Side-chain substitutions in a minibinder against an Spx/MgsR family regulator

The starting design was a 94-residue minibinder that laid its second and third helices against a largely helical patch of an Spx/MgsR family transcriptional regulator from Thiotrichaceae. All structures, and every judgement of whether binding rose, fell or held steady, came from computation rather than measurement.

Target sequence: MIILYGISQCDTVRQARQWLDERAIAYTFHDWRQQGLNPVQLRAWVDEWGWENLVNRRSATWRNLPAITREKMDESLALAVMEDQPTLIKRPLLELGSRRLLGFDAAQWTRLFQN

Starting binder sequence: QPEFSDEELKKLAEEAIEKAEALVKSGDSEESAKSLKELKKLLIRLIIYMSRRKESTKDKDKKERLRQPDDLLERLIEIYKLLEELERRLREEQ

Co-folded model of the target and the binder:
């Protein structure tokens, strides 16, 4: 089972979907904006990668946060902000059975799917 | 009319901080995990709301906004973290 998470309007998500479609790889897409973000699942991702790796510091969402919120951020606050504003989360996120990949990198994915 | 004026938000935030400080300092025995959890929820919602209220006023009031909202936001974040530590310790004890 392959599940791709993200926000459909995001360019990197569109690129990942195109990459999968071109290779006829079957997957389910979950849009956080339309279908919601599952807090239990978000906790599992934070446990796996750490909140620092999940937070997209290049996003407008990060830059628009007050400086004190960015400076004082920790796991608990990051979870709350990511739930409120999913555009803070690095995307796409790919689940391949028990494995998870954060972000889209065509070269990395080509090596992983090696066909 | 905005749902919360700056004065209303400040008042609500200060009341939440006062309640949280009382819980942390503990003169009140029998505080339940539910009361602590509900106060944490209020604090996190205030922190998020204030974090999103980036440009409700014009840039010419930047100094006043920076001195007032940043100080209050910092206090909310600090007390929220203290409540998290208290909740963790209570869970471990019993």

On binder helix 2, I44 and I48 rested on target A80, with I48 also reaching target V81 and D84. Binder S51 sat against target P66 and hydrogen-bonded to target T69, while binder R52 formed a salt bridge with target D84. On helix 3, binder L73 and I77 together covered target P66, I68, K72 and L77, and polar side chains farther along met target K72, D74 and S76. Every substitution below was made in the binder, on the best design so far, called the current lead.

The first mutant, K54W+I77F, was expected to be a stronger binder than the starting design. Binder K54 had no lasting contact, whereas the tryptophan lay against target P66. The phenylalanine kept the isoleucine's contacts with target K72 and L77 and added I68 and T69. Both rings plausibly buried more nonpolar surface, although their effects could not be separated. This mutant became the current lead.

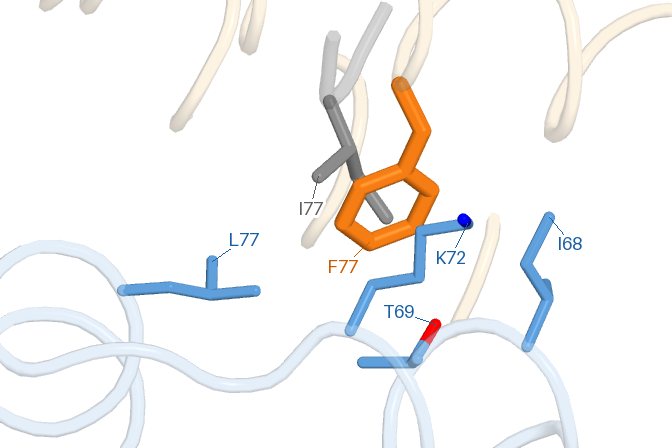
I77F beside target I68, T69, K72 and L77, with the old side chain in gray, the new one in orange and target residues in blue. In every panel, a dashed line is a polar contact in that particular model; the text goes by what most predictions agree on, which may be fewer bonds.

S51T+R89Q gave a weaker expected binder and was dropped. Like the serine, the threonine touched target P66 and hydrogen-bonded to target T69, while position 89 on helix 3 made no regular contact in either form. Binder E55 stopped resting against target N64, but the contacts offered little further explanation.

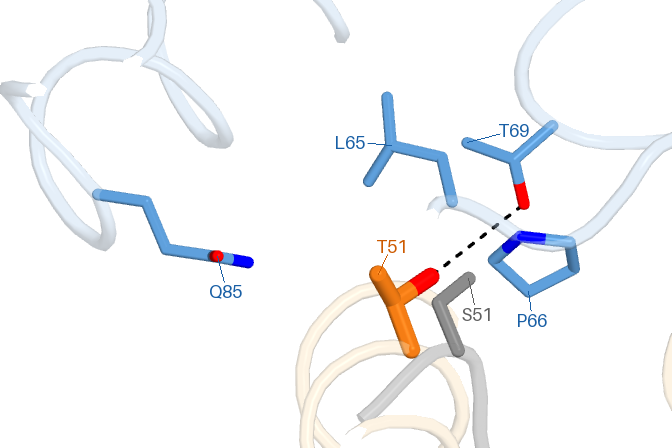
S51T with target L65, P66, T69 and Q85.

With K40L+R52Y, the design was expected to be a far weaker binder, and the current lead stood. The tyrosine gave up the salt bridge to target D84 and only grazed target P66, and the leucine lost the lysine's slight touch on target S76. Binder I47 and W54 also came away from target L77 and P66, which suggested a disturbance beyond the substituted sites.

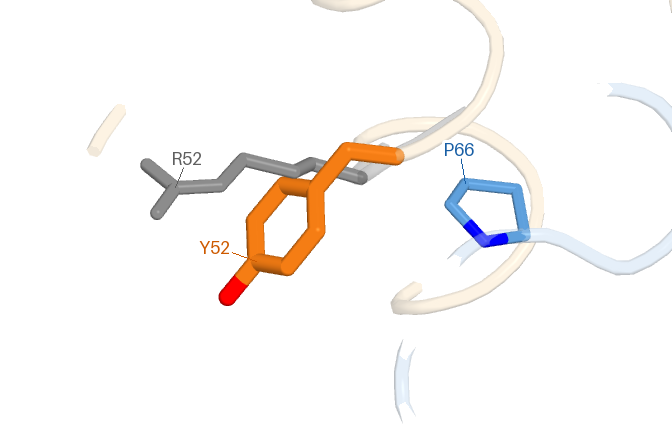
R52Y near target P66, with the old binder laid onto the new pose.

R52Q+L73F+F77Y was also expected to bind far more weakly and was discarded. The mutant could not be placed reliably on the target, so its contacts were unknown. It removed the charge that had paired with target D84 and enlarged both helix 3 side chains that met target I68, any of which might have hurt.

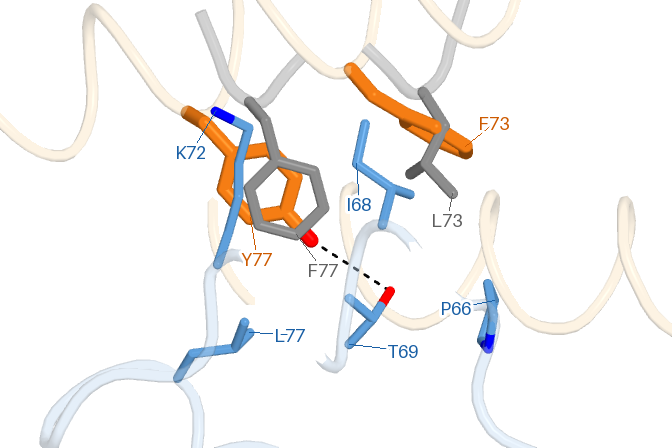
F77Y and L73F with target P66, I68, T69, K72 and L77.

For I47T+E55D, the expectation was a much weaker binder, and neither substitution was kept. In the current lead, binder I47 lay on target L77 and binder E55 hydrogen-bonded to target N64. The shorter replacements may have served those partners poorly, but the modelled arrangement was too uncertain to tell.

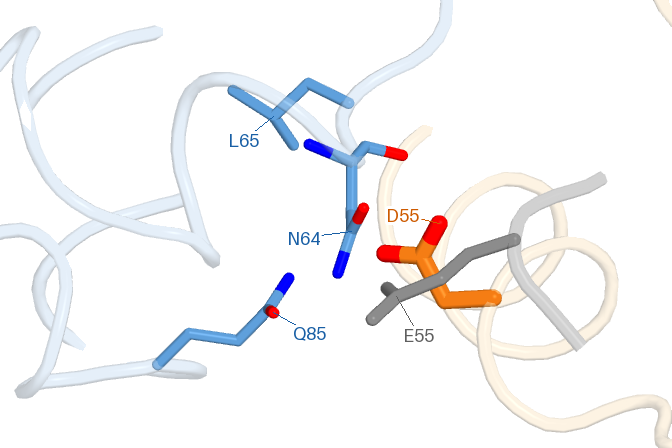
E55D with target N64, L65 and Q85.

I47V+R52K was expected to be a weaker binder and was set aside. The valine still touched target L77 and the lysine still paired with target D84, although binder K81 lost its hydrogen bond to the backbone of target K72. A smaller hydrophobic group, or an amine in place of arginine's broad guanidinium, may have made the same contacts less well.

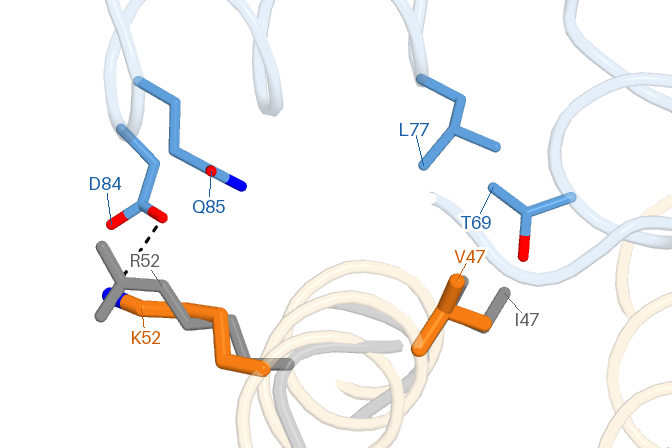
R52K and I47V with target T69, L77, D84 and Q85.

I44A+I48A yielded a stronger expected binder and became the current lead. Binder A44 brushed target S76, L77 and A80, as the isoleucine had. Binder A48 stayed on target A80 and V81 but no longer reached D84, and binder R52 gained contact with target Q85. Small, helix-favoring side chains may have let helix 2 settle more comfortably against the target helix.

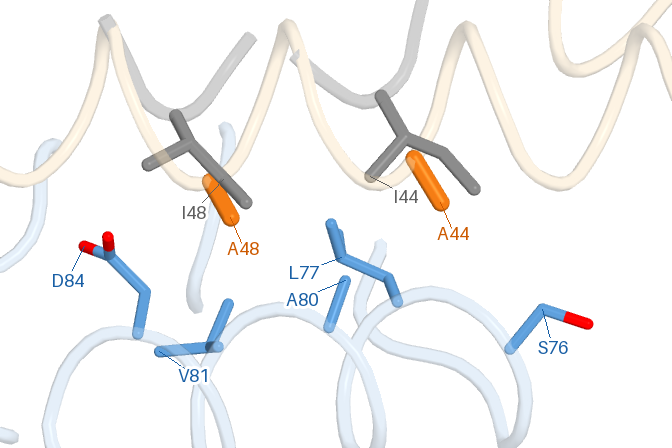
I48A and I44A with target S76, L77, A80, V81 and D84.

Y49K+R52H left expected binding about the same and was not adopted. The salt bridge to target D84 passed to binder K49, where the tyrosine had hardly made contact. Binder H52 hydrogen-bonded to that aspartate and stayed against target Q85. A positive partner for the aspartate could apparently be supplied from a neighboring turn of the helix.

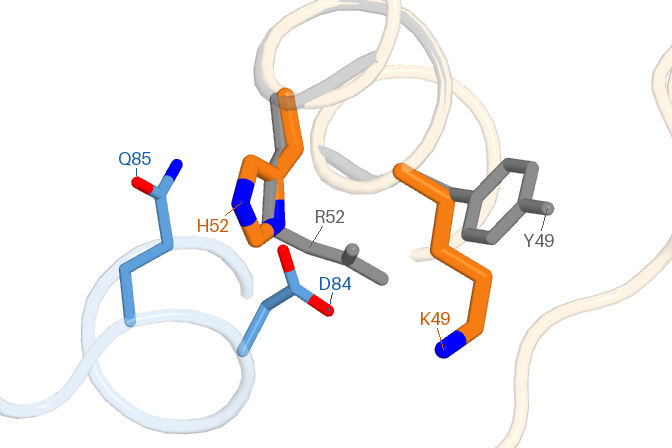
R52H and Y49K with target D84 and Q85.

The mutant S5T+R65Q was expected to bind about as well as the current lead, which stayed in place. Neither binder position, 5 in a loop or 65 on helix 3, engaged the target consistently before or after.

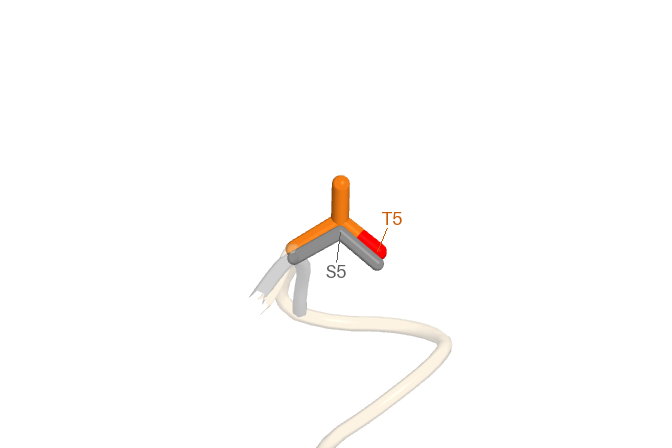
S5T, with no target residue close enough to be drawn.

R45L+E55P was expected to be neither a stronger nor a weaker binder and was not carried forward. Position 45 still only skimmed target A80. The proline lay on target N64 as the glutamate had, and binder S56 gained a backbone-to-backbone hydrogen bond with that asparagine. The acidic group at 55 therefore seemed dispensable.

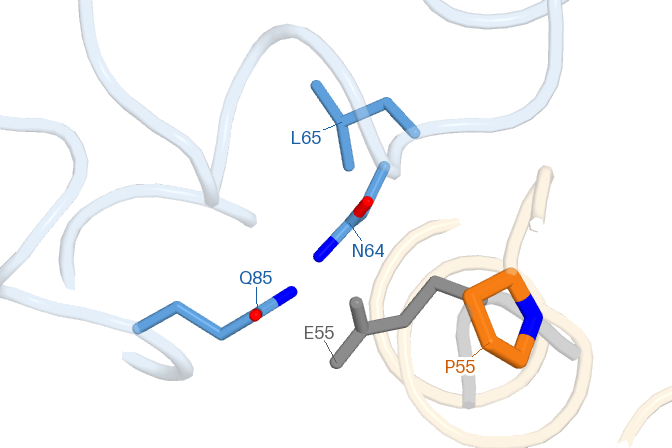
E55P with target N64, L65 and Q85.

R45K+E55M+E84N was expected to be a stronger binder and took over as the current lead. Where the glutamate had rested on target N64 alone, the flexible, nonpolar methionine spread across target T61, N64, L65 and Q85. On helix 3, E84N removed a negative charge close to target D74, and on helix 2, binder K45 remained marginal at target A80. Broader packing and reduced repulsion were both plausible contributors.

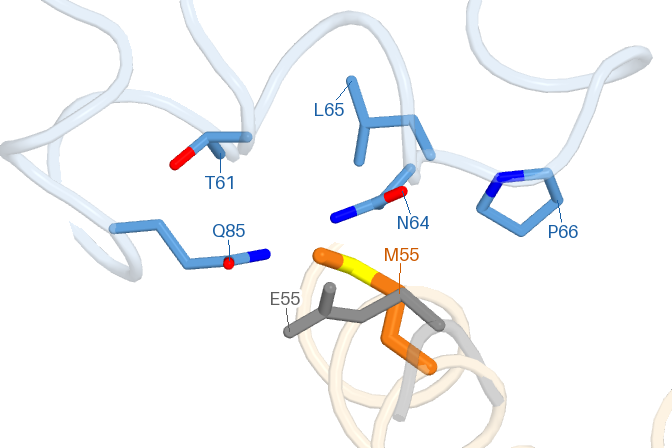
E55M with target T61, N64, L65, P66 and Q85.

K45Q+F77I made for a weaker expected binder and was dropped. Position 45 kept its faint touch on target A80, but the isoleucine held only target I68 and K72, releasing T69 and L77. Binder K40 lost a salt bridge to target D74, and binder A44 left target S76. New contacts from binder E74 to target I68 and from binder Y80 to target L77 apparently did not compensate.

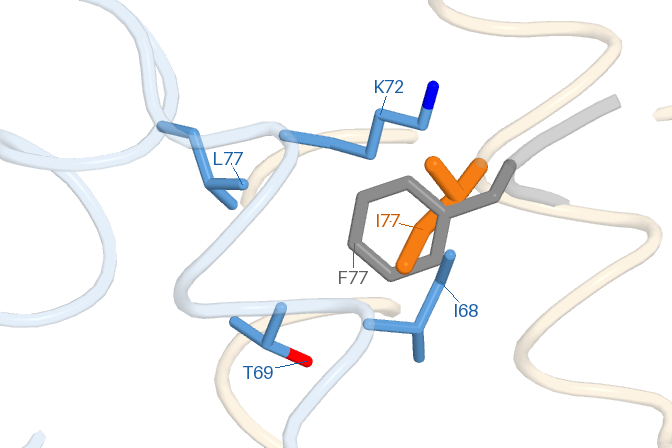
F77I with target I68, T69, K72 and L77.

After A33L+K34A+D61G, expected binding was essentially unchanged, and the current lead was retained. Binder positions 33 and 34 on helix 2 and 61 in a loop had no persistent target contact with either set of side chains.

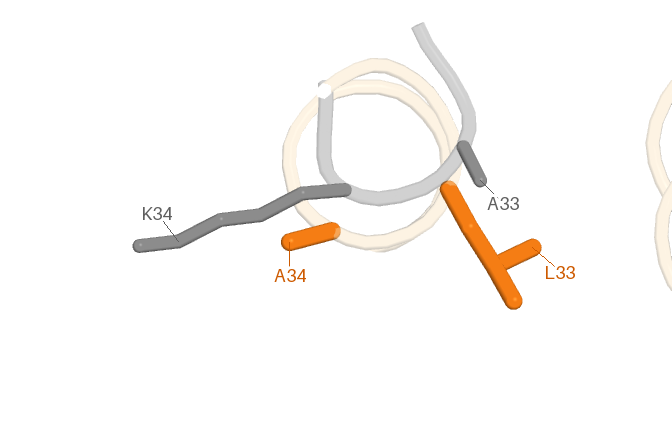
A33L and K34A, with no target residue near enough to be drawn.

S51T+P69D+Q94L was expected to bind more strongly and became the current lead. Binder T51 preserved the contact with target P66 and the hydrogen bond to target T69, and now also packed against that threonine. Binder positions 69 and 94 made no lasting target contact, while binder A44 and R52 slipped off target L77 and Q85, respectively. The extra methyl group may have helped, as might removing a proline from helix 3. Since S51T had also appeared in a mutant predicted to be weaker, it could not take the credit alone.

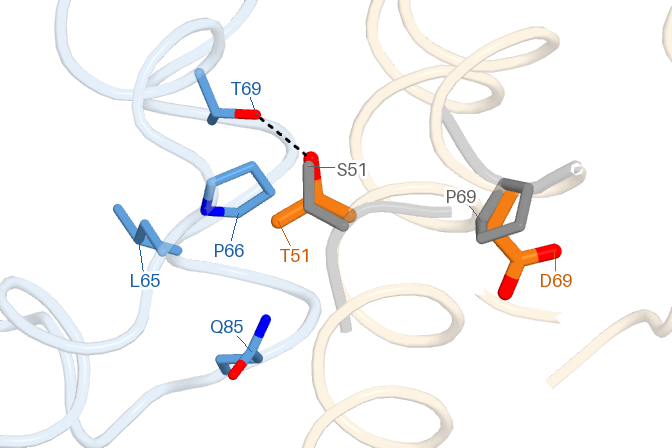
S51T and P69D with target L65, P66, T69 and Q85.

A44L+F77Y was expected to be a far weaker binder and was rejected. The leucine reached target L77 as well as S76, and the tyrosine kept the phenylalanine's partners while adding a hydrogen bond to target T69. However, binder K40 lost its salt bridge to target D74, and binder A48 and T51 lost their packing against target V81 and T69. The added bulk may have bought local contacts at the expense of the surrounding fit.

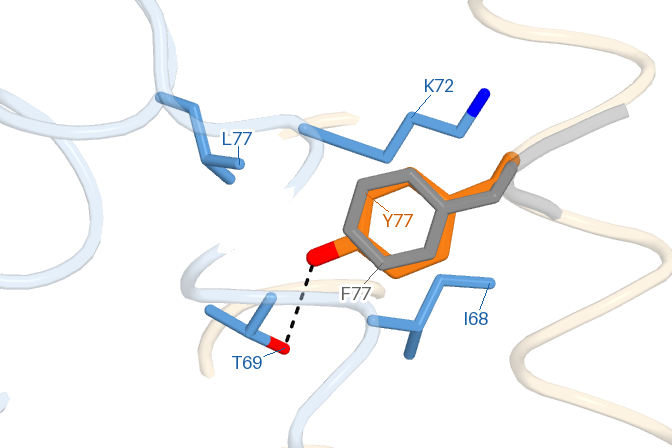
F77Y with target I68, T69, K72 and L77.

E3K+S32A+E92K likewise produced a much weaker expected binder and was not kept. None of these binder positions held a contact with the target before or after, and binder R52 and M55 even gained contacts with target Q85 and T61. The contacts did not explain this result.

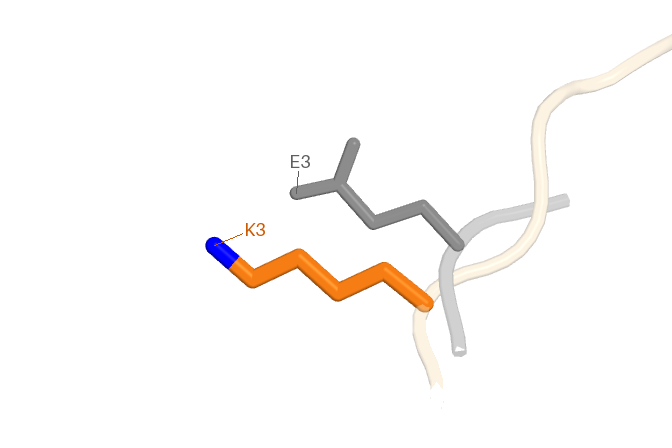
E3K, with no target residue within drawing range.

K40S+F77S was expected to be a comparable binder, leaving the current lead in place. Binder S40 gave up the salt bridge to target D74 and the contact with target S76. Binder S77 touched only target I68, while binder A44 regained target L77. Why so much lost contact cost so little was unclear, but neither the lysine nor the ring appeared indispensable.

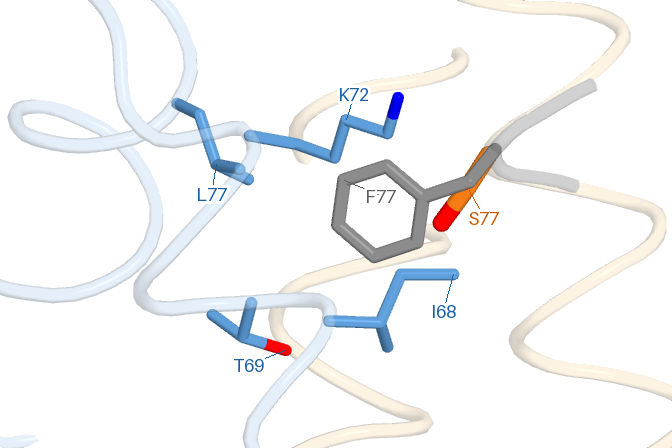
F77S with target I68, T69, K72 and L77.

The best design overall carried I44A+R45K+I48A+S51T+K54W+E55M+P69D+I77F+E84N+Q94L. It was expected to be a far stronger binder than the starting design, and its interface was predicted with confidence.

Final binder sequence: QPEFSDEELKKLAEEAIEKAEALVKSGDSEESAKSLKELKKLLAKLIAYMTRRWMSTKDKDKKERLRQDDDLLERLFEIYKLLNELERRLREEL

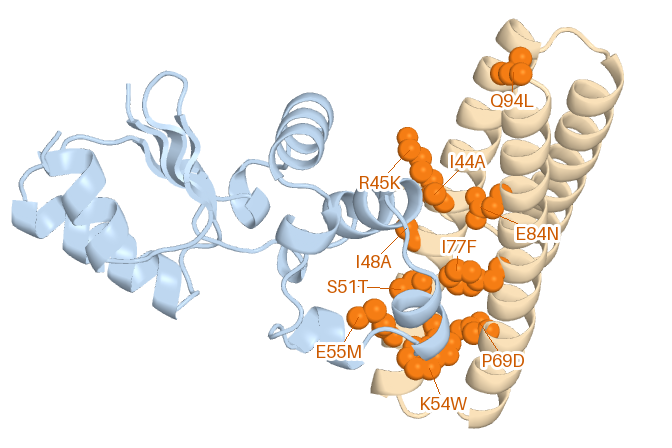
The whole final complex, with the target in pale blue, the binder in pale orange and side chains that differ from the start as orange spheres.

For this target, the predictions favored a largely nonpolar face with polar partners at its edges. On binder helix 2, that meant alanines at 44 and 48 against target S76, A80 and V81, isoleucine at 47 on target L77, and a small hydroxyl side chain at 51 for target T69. They also favored tryptophan at 54 over target P66, methionine at 55 across target N64, L65 and Q85, and a positive charge for target D84, supplied by binder R52 or by K49 alongside H52. On helix 3, binder L73 and F77 covered the patch around target I68, while target D74 was met by binder Y80 and, from helix 2, K40. Serines at 40 and 77 were nevertheless tolerated together.

The predictions argued against leaving target D84 without a positive partner, keeping an acid beside target D74, shortening binder I47, and placing tyrosine at binder position 77 alongside bulkier neighbors. Because substitutions always came in combination, each of these preferences remained an inference.